# Substitutions in a minibinder against a DUF2383 domain-containing protein

The target was a DUF2383 domain-containing protein.

Target sequence: MNTNTTAPNEVVKECIDTCNSLLRGELSAVETYQKAIDKFDDDVFVTQLKDLQRSHMDSVSELRKHVIEMNGNPESDSGAWGNFANGVQSAANFFGDNAALSSLEAGEAYGQKDYENALEKDIMPEARALIQTTLLPRCRRNQEILDALEEAA

Starting binder: SIREQLEEARKMYEEEKDPKIKKAIILFGIALAFIILDDDDGDGFDGLSPEQKNFIRFMVERAAEELQ

Here is the predicted structure of the unmutated complex.
Amino acid sequence: MNTNTTAPNEVVKECIDTCNSLLRGELSAVETYQKAIDKFDDDVFVTQLKDLQRSHMDSVSELRKHVIEMNGNPESDSGAWGNFANGVQSAANFFGDNAALSSLEAGEAYGQKDYENALEKDIMPEARALIQTTLLPRCRRNQEILDALEEAA
Amino acid sequence: SIREQLEEARKMYEEEKDPKIKKAIILFGIALAFIILDDDDGDGFDGLSPEQKNFIRFMVERAAEELQ
């Protein structure tokens, strides 16, 4: 076990909490994309939705790994975010299939904001680098892909 | 309130079928569903976690931007 005695306990604890909050969001994204994939069946969009879901699975793995490196307990489910997938279902029932795509895009935009807010916190350098070089750019690219899907739909 | 904003957006959509208004309605609906589905005790927004509150505020703000 690697316990860094020079790092303030409050900074490490805050970083673990921040990364676990981000991890819960990524787990929710995986769940939500699964519902969208099921809804769009044999549509050409399904391949792109699966690629987007894989992107979030990668982010889950990277955040989980980093939480473990800090000796934290990584989250294993979305927690309170489980209601997001149900909310997407309700919106889709009211407005039809485009609601799922709009909901996914809104989730990506929130994820981008969530990462931007995390960068404003006093987090560990490794977490900052992971967000700046990998996770945040991934969210931006995902939004571009979803914008294209919404326009094609 | 979110419910009032949703109703205003629905009325706007009835007069003009603007895709931005439709998106705003979807976003307000997601925010409201989050509150309703998690609020078995009737506490509403106040009974939600800080994480859930931030998400709802973000959705509402984004919906309002679509209506501008």
């Amino acid at each position: 076990m690697n316990t860094n005695t020079t790092a303030p306990n409050e900074v490490v604890k805050e970083c673990i909490d921040t990364c676990n909050s981000l991890l819960r969001g990524e787990l929710s994204a995986v769940e939500t994309y699964q519902k969208a994939i099921d809804k769009f069946d044999d549509d050409v969009f399904v391949t792109q939705l699966k690629d987007l879901q894989r992107s979030h699975m990668d982010s889950v793995s990277e955040l989980r790994k980093h939480v473990i490196e800090m000796n934290g307990n990584p989250e294993s489910d979305s927690g309170a975010w489980g209601n997001f997938a149900n909310g997407v279902q309700s919106a889709a029932n009211f407005f039809g299939d485009n609601a799922a795509l709009s909901s996914l895009e809104a989730g990506e935009a929130y994820g981008q904001k969530d990462y931007e807010n995390a960068l404003e916190k006093d987090i560990m350098p490794e977490a900052r680098a992971l967000i700046q070089t990998t996770l945040l750019p991934r969210c931006r690219r995902n939004q571009e892909i979803l914008d294209a899907l919404e326009e094609a739909a | 309130s979110i419910r009032e904003q949703l109703e205003e957006a629905r009325k706007m959509y009835e007069e003009e079928k603007d895709p931005k208004i439709k998106k705003a309605i979807i976003l307000f609906g997601i925010a409201l569903a989050f509150i309703i589905l998690d609020d078995d005790d009737g506490d509403g927004f106040d009974g939600l976690s800080p994480e859930q509150k931030n998400f709802i505020r973000f959705m509402v703000e984004r919906a309002a931007e679509e209506l501008q």

All structures and binding outcomes here were predicted, not measured.

## 1. Positions 25, 34 and 51

The first candidate changed the binder's Ile25 to Pro, Phe34 to Ala and Glu51 to Asp. On helix 2, Ile25 had rested on target Phe95, and Phe34 on target Trp81, Asn83 and Phe84. On helix 3, Glu51 had made a salt bridge to target Arg24 and both packed against and hydrogen-bonded to Trp81.

Predicted binding was weaker, and the start remained the incumbent. No reliable pose emerged. Proline in a helix, a lost ring and a shorter acid could each have contributed.

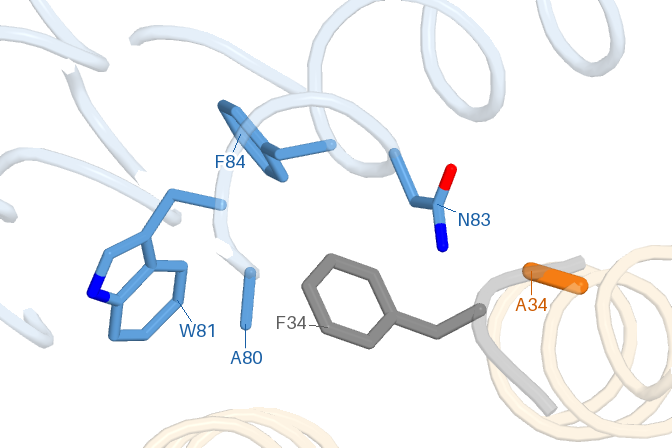
Phe34 to Ala, laid onto the earlier pose, with the old side chain gray, the new one orange, and target Trp81, Asn83 and Phe84 blue. Dashes in these pictures mark polar contacts in a single prediction; the text counts only contacts that most of the models share.

## 2. Positions 55, 58 and 59

Binder helix 3 took three substitutions: Phe55 to Ile, Phe58 to His and Met59 to Ala. Phe55 had contacted target Trp81, Phe84 and Tyr110, Phe58 had covered target Ala109, Tyr110 and Lys113, and Met59 had met target Ala106.

This candidate came out behind in the prediction and could not be placed with confidence. Removing so much hydrophobic surface from one helix face was the likely cause.

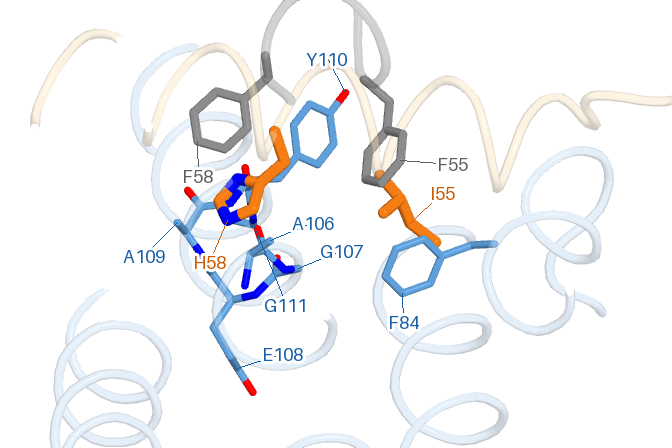
Phe55 to Ile and Phe58 to His, overlaid on the earlier pose near target Phe84, Ala109 and Tyr110.

## 3. Position 33

Ala33 to Ile enlarged a residue on binder helix 2 that had only grazed target Gly87.

The result was a predicted loss, with no dependable model of the complex. Given the surrounding side chains in this incumbent, there may have been too little room for a branched one.

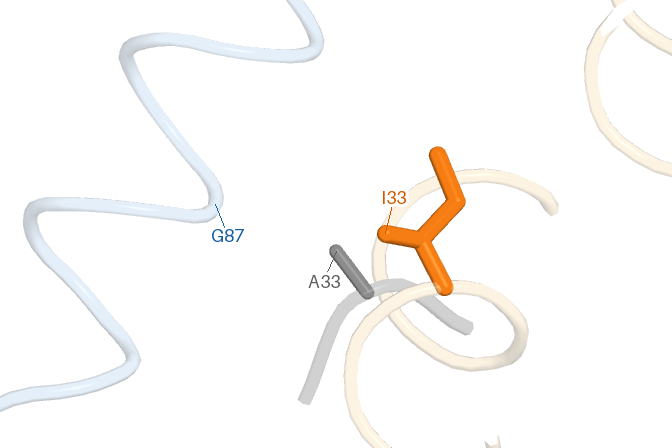
Ala33 to Ile, superimposed on the earlier pose beside target Gly87.

## 4. Position 30

Ile30 to Leu moved a branch point in the middle of binder helix 2, where the isoleucine had lain against target Phe84 and Ser103.

The substitution was expected to enhance affinity, and this candidate became the incumbent. Leu30 kept both contacts and added target Gly87 and Val88, although binder Asp38 lost its hydrogen bond to target Asn83. Leucine branches farther from the backbone, which probably fitted this patch better, and it is also generally more comfortable in a helix.

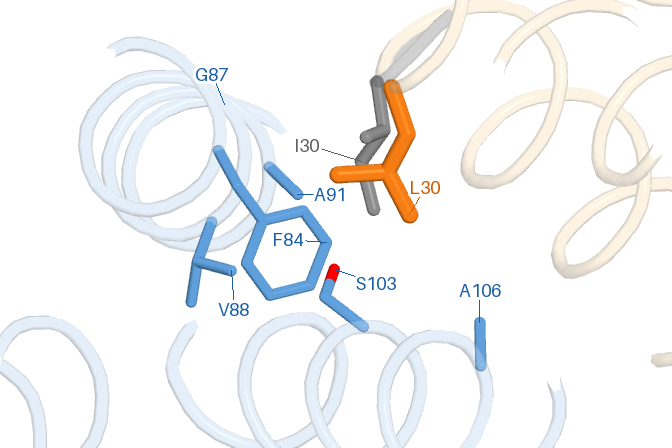
Ile30 to Leu among target Phe84, Gly87, Val88 and Ser103.

## 5. Position 37

Farther along binder helix 2, Leu37 to Asp replaced a side chain that had leaned on target Asn83 and Asn86.

The prediction put this candidate behind. Asp37 merely brushed those asparagines and target Gly87 and Ser90. Binder Leu6 picked up target Phe94, but binder Lys22, Leu30 and Phe34 lost target Phe95, Phe84 and Trp81, respectively. Even beside polar residues, a short carboxylate that is costly to desolvate seemed a poor replacement for leucine's packing.

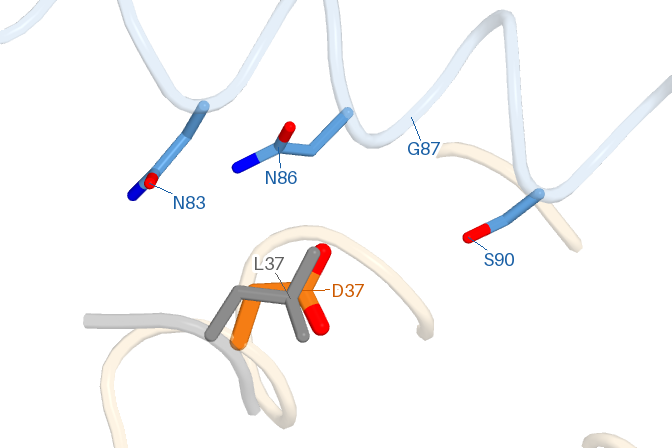
Leu37 to Asp facing target Asn83, Asn86, Gly87 and Ser90.

## 6. Positions 33, 34 and 54

This candidate combined Ala33 to Ile, Phe34 to Leu and Asn54 to Asp. Binder Ala33 had lightly touched target Asn83 and Gly87, while Phe34 had sat against target Trp81, Asn83 and Phe84. Asn54, on helix 3, had just reached target Tyr110.

A large predicted loss followed, and the pose was uncertain. Reshaping two adjacent side chains may have spoiled the fit in this setting, but no single substitution could be blamed.

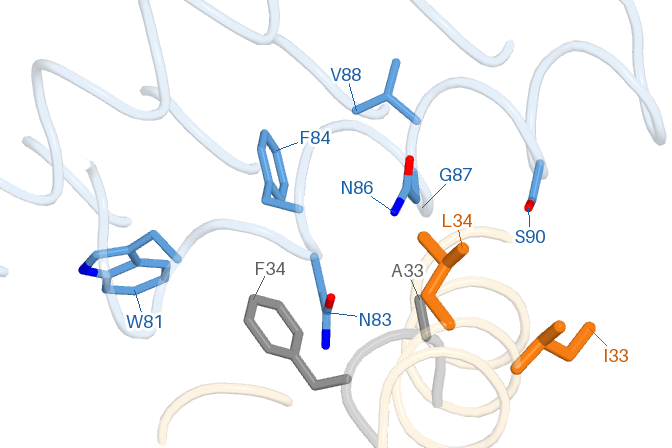
Phe34 to Leu and Ala33 to Ile, laid onto the earlier pose near target Trp81, Phe84 and Gly87.

## 7. Positions 37, 49 and 51

Next came Leu37 to Met, Ser49 to Asn and Glu51 to Tyr. Binder Leu37 had contacted target Asn83 and Asn86, whereas Ser49, in a loop, had no consistent partner. Glu51 had engaged target Ser21 through a hydrogen bond, Arg24 through a salt bridge and Trp81 through packing.

Together they were expected to reduce affinity. Without a trustworthy pose, the removal of the charge facing Arg24 was only a plausible explanation.

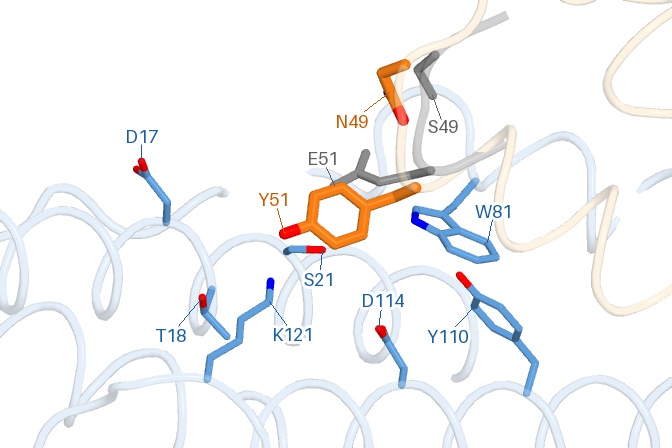
Glu51 to Tyr and Ser49 to Asn, with target Ser21, Trp81 and Tyr110.

## 8. Positions 13, 51 and 58

Here Glu51 to Tyr was joined by Tyr13 to Leu and Phe58 to Val. Tyr13, on binder helix 1, had skimmed target Phe95. Glu51 had held target Ser21, Arg24 and Trp81, and Phe58 had spanned target Ala109, Tyr110 and Lys113.

Predicted binding was much weaker, with no convincing placement of the binder. Valine probably could not cover the surface that phenylalanine had, though either accompanying substitution may also have mattered.

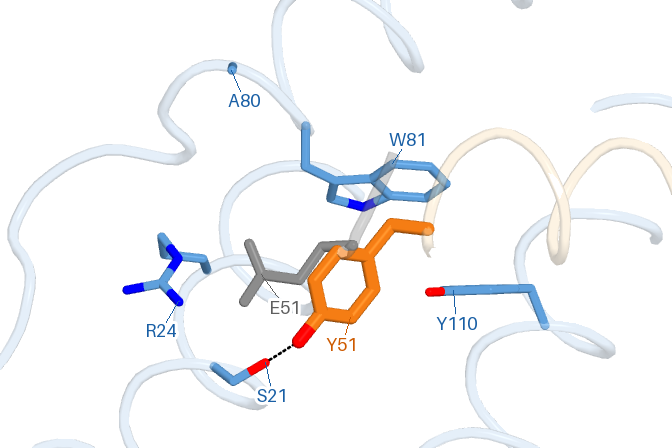
Glu51 to Tyr near target Ser21, Arg24 and Trp81.

## 9. Position 34

Phe34 to Tyr added one hydroxyl to the binder ring lying against target Trp81, Asn83 and Phe84.

The candidate came out far behind in the prediction, and its contacts could not be assigned reliably. The site may have lacked room for a longer side chain, or buried the hydroxyl without a hydrogen-bond partner.

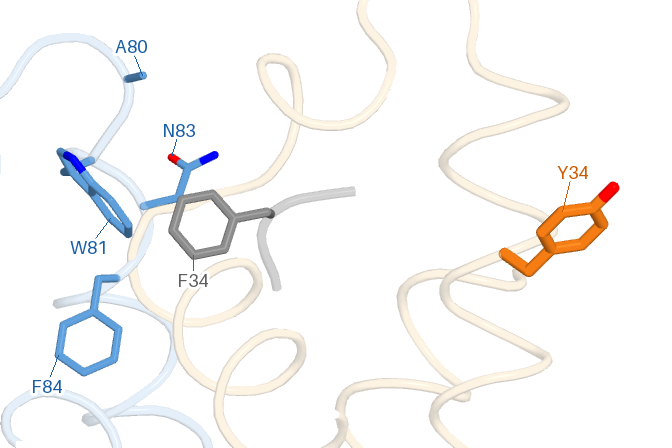
Phe34 to Tyr, overlaid on the earlier pose beside target Trp81, Asn83 and Phe84.

## 10. Positions 34, 54 and 59

The substitutions were Phe34 to Leu, Asn54 to Asp and Met59 to Leu. Binder Phe34 had occupied the target's Trp81, Asn83 and Phe84 patch, Asn54 had grazed target Tyr110, and Met59 had pressed on target Ala106.

This was a predicted gain, and all three passed into the incumbent. In a shifted pose, Leu34 met target Val88, Asp54 formed a hydrogen bond to Tyr110 and a salt bridge to target Lys113, and Leu59 scarcely reached Ala106. Binder Lys23 gained a salt bridge to target Glu150, and binder Ile26 and Gln52 reached target Asn98 and Phe84, while several contacts with target Phe94 and Phe95 disappeared. The new polar bonds offered an attractive explanation, but this comparison could not divide the credit.

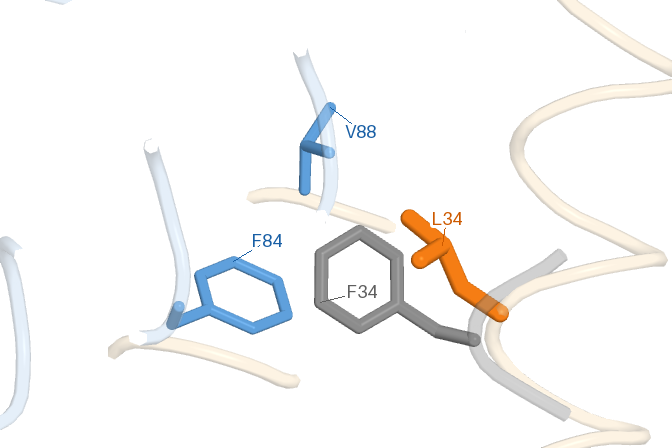
Phe34 to Leu beside target Phe84 and Val88, with the old binder laid onto the new pose.

## 11. Position 48

Leu48 to Tyr altered a binder loop residue that had made no persistent contact with the target.

Binding was predicted to weaken. Tyr48 found no stable partner either. Elsewhere the binder gained packing with target Phe94, Phe95 and Ser103 and lost some with Val88 and Asn98. These mixed changes did not explain the result.

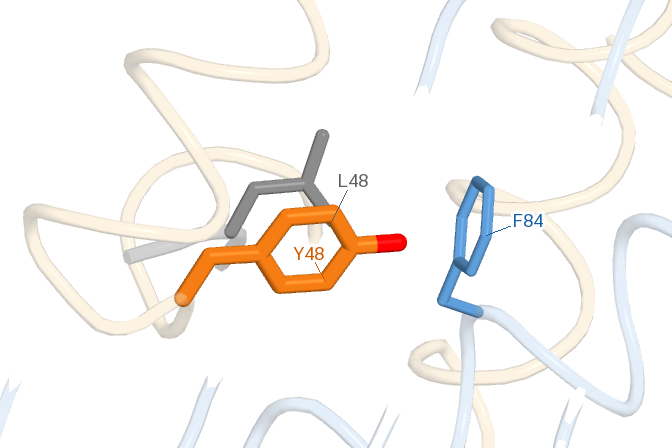
Leu48 to Tyr, shown with target Phe84.

## 12. Positions 22, 51 and 58

This candidate carried Lys22 to Leu, Glu51 to Trp and Phe58 to Ile. Lys22, on binder helix 2, had made marginal contact with target Asn98. Glu51 by then only packed against target Trp81, while Phe58 still covered target Ala109, Tyr110 and Lys113.

The combination was expected to reduce affinity sharply, and it gave no well-defined complex. Crowding at position 51 and loss of the flat ring at 58 were both possible causes.

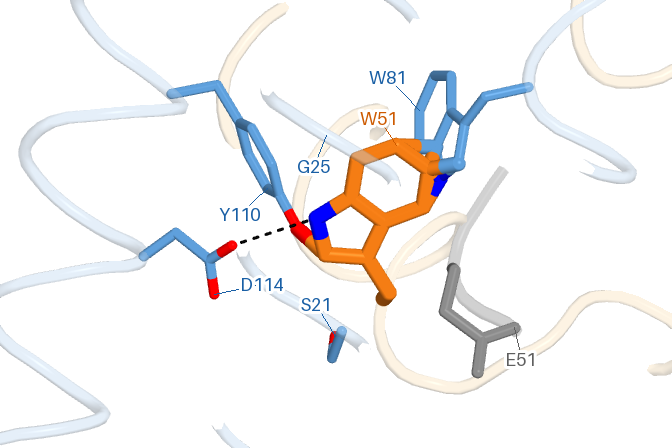
Glu51 to Trp near target Ser21, Trp81 and Tyr110.

## 13. Position 23

On binder helix 2, Lys23 to Asn replaced a residue that had formed salt bridges with target Glu105 and Glu150.

The predicted loss was large. Asn23 hydrogen-bonded to target Ser102, and the binder moved, gaining packing on target Phe95 and Ser102 while giving up contacts with Asn98, Val88 and Trp81. A short, neutral amide apparently could not stand in for a long cation between two carboxylates.

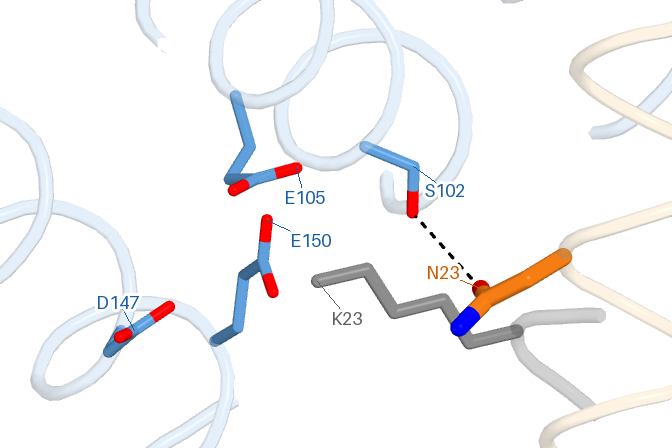
Lys23 to Asn with target Ser102, Glu105 and Glu150.

## 14. Positions 23, 58 and 62

Lys23 to Tyr, Phe58 to Glu and Arg62 to Glu were made together. Binder Lys23 had paired with target Glu105 and Glu150, and Phe58 had lain over target Ala109, Tyr110 and Lys113. Arg62, on binder helix 3, had bridged to Glu105 and packed against Ala109.

The prediction placed this candidate far behind, without a credible pose. Removing two positive charges and adding two negative ones probably set up repulsion with the target's glutamates, on top of any lost ring packing.

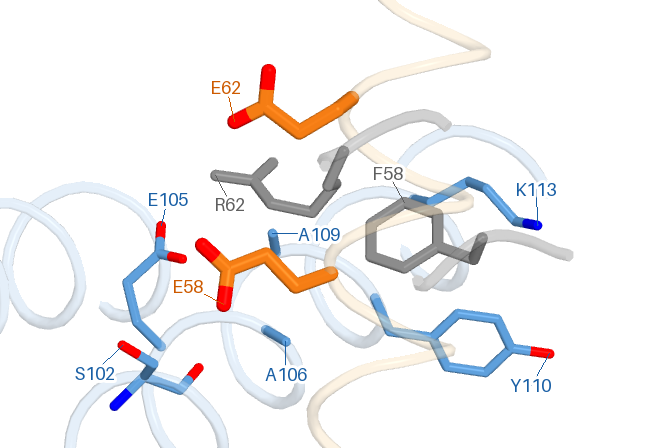
Phe58 to Glu and Arg62 to Glu, superimposed on the earlier pose near target Glu105, Ala109, Tyr110 and Lys113.

## 15. Position 33

Ala33 to Ile was tried on the incumbent carrying Leu30, Leu34, Asp54 and Leu59, in which the alanine had no regular target contact.

Predicted binding was much stronger, making this the new incumbent. The pose shifted, and Ile33 settled against target Ser90 and Ala91. On helix 1, binder Leu6 and Arg10 gained target Phe94, and Ala9 gained target Phe95, while contacts with target Val88 and Asn98 were shed. Isoleucine probably filled a gap and favored an orientation that engaged helix 1.

This sequence differed from candidate 6 only in having Leu59 instead of methionine. That leucine therefore mattered in this combination, perhaps by changing how the helices sat, since its own target contacts offered no explanation.

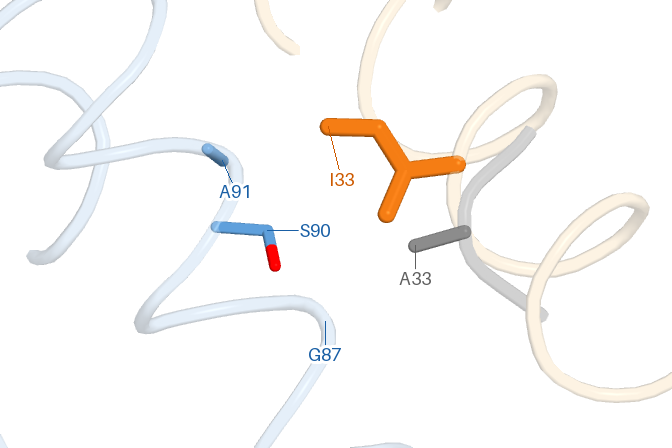
Ala33 to Ile near target Gly87, Ser90 and Ala91, with the old binder laid onto the new pose.

## 16. Position 62

Arg62 to Lys exchanged one cation for another on binder helix 3. The arginine had formed a salt bridge with target Glu105 and lain along target Ala106 and Ala109.

Predicted binding was essentially unchanged, so the incumbent stayed. Lys62 kept both alanine contacts without the salt bridge, suggesting that this particular ion pair contributed little.

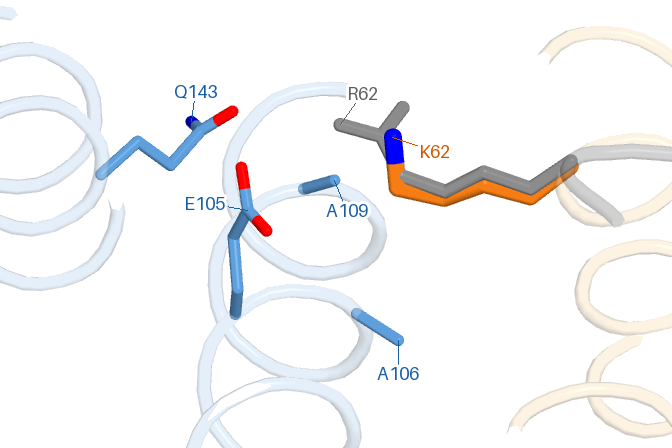
Arg62 to Lys beside target Glu105, Ala106 and Ala109.

## What the target wants from a binder

The best design was candidate 15, far ahead of the start in the prediction and with a confidently modelled interface. It carried Ile30 to Leu, Ala33 to Ile, Phe34 to Leu, Asn54 to Asp and Met59 to Leu.

Final binder: SIREQLEEARKMYEEEKDPKIKKAIILFGLALILIILDDDDGDGFDGLSPEQKDFIRFLVERAAEELQ

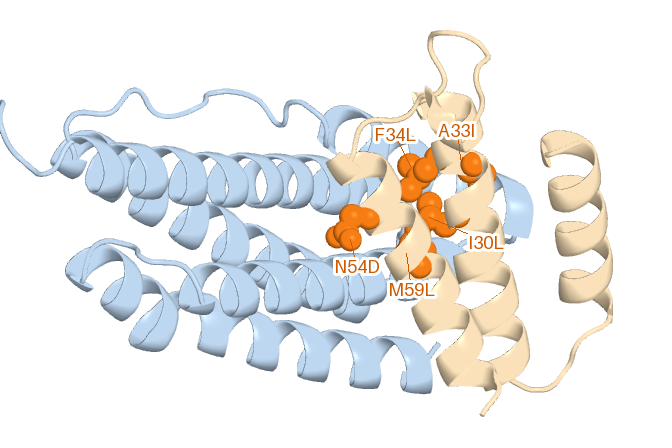
The final complex, with the target pale blue, the binder pale orange and the side chains that differ from the start as orange spheres.

The predictions favored an aliphatic face on binder helix 2, with Leu30, Ile33, Leu34 and Leu37 along the target stretch from Asn83 to Ala91. Ile33 depended on its setting, helping only in the binder that also carried Leu34, Asp54 and Leu59. Binder helix 1 covered target Phe94 and, with Ile26, Phe95. The binder's Phe55 and Phe58 rings flanked target Tyr110, although neither was varied alone.

The favored charges were binder Lys23 between target Glu105 and Glu150 and, as part of a group, Asp54 beside target Tyr110 and Lys113. Binder position 62 accepted arginine or lysine.

The predictions argued against asparagine at binder position 23, tyrosine at 34 or 48, and aspartate at 37. They also disfavored combinations that put proline in helix 2, replaced Glu51, removed the helix 3 phenylalanines or brought acids toward target Glu105.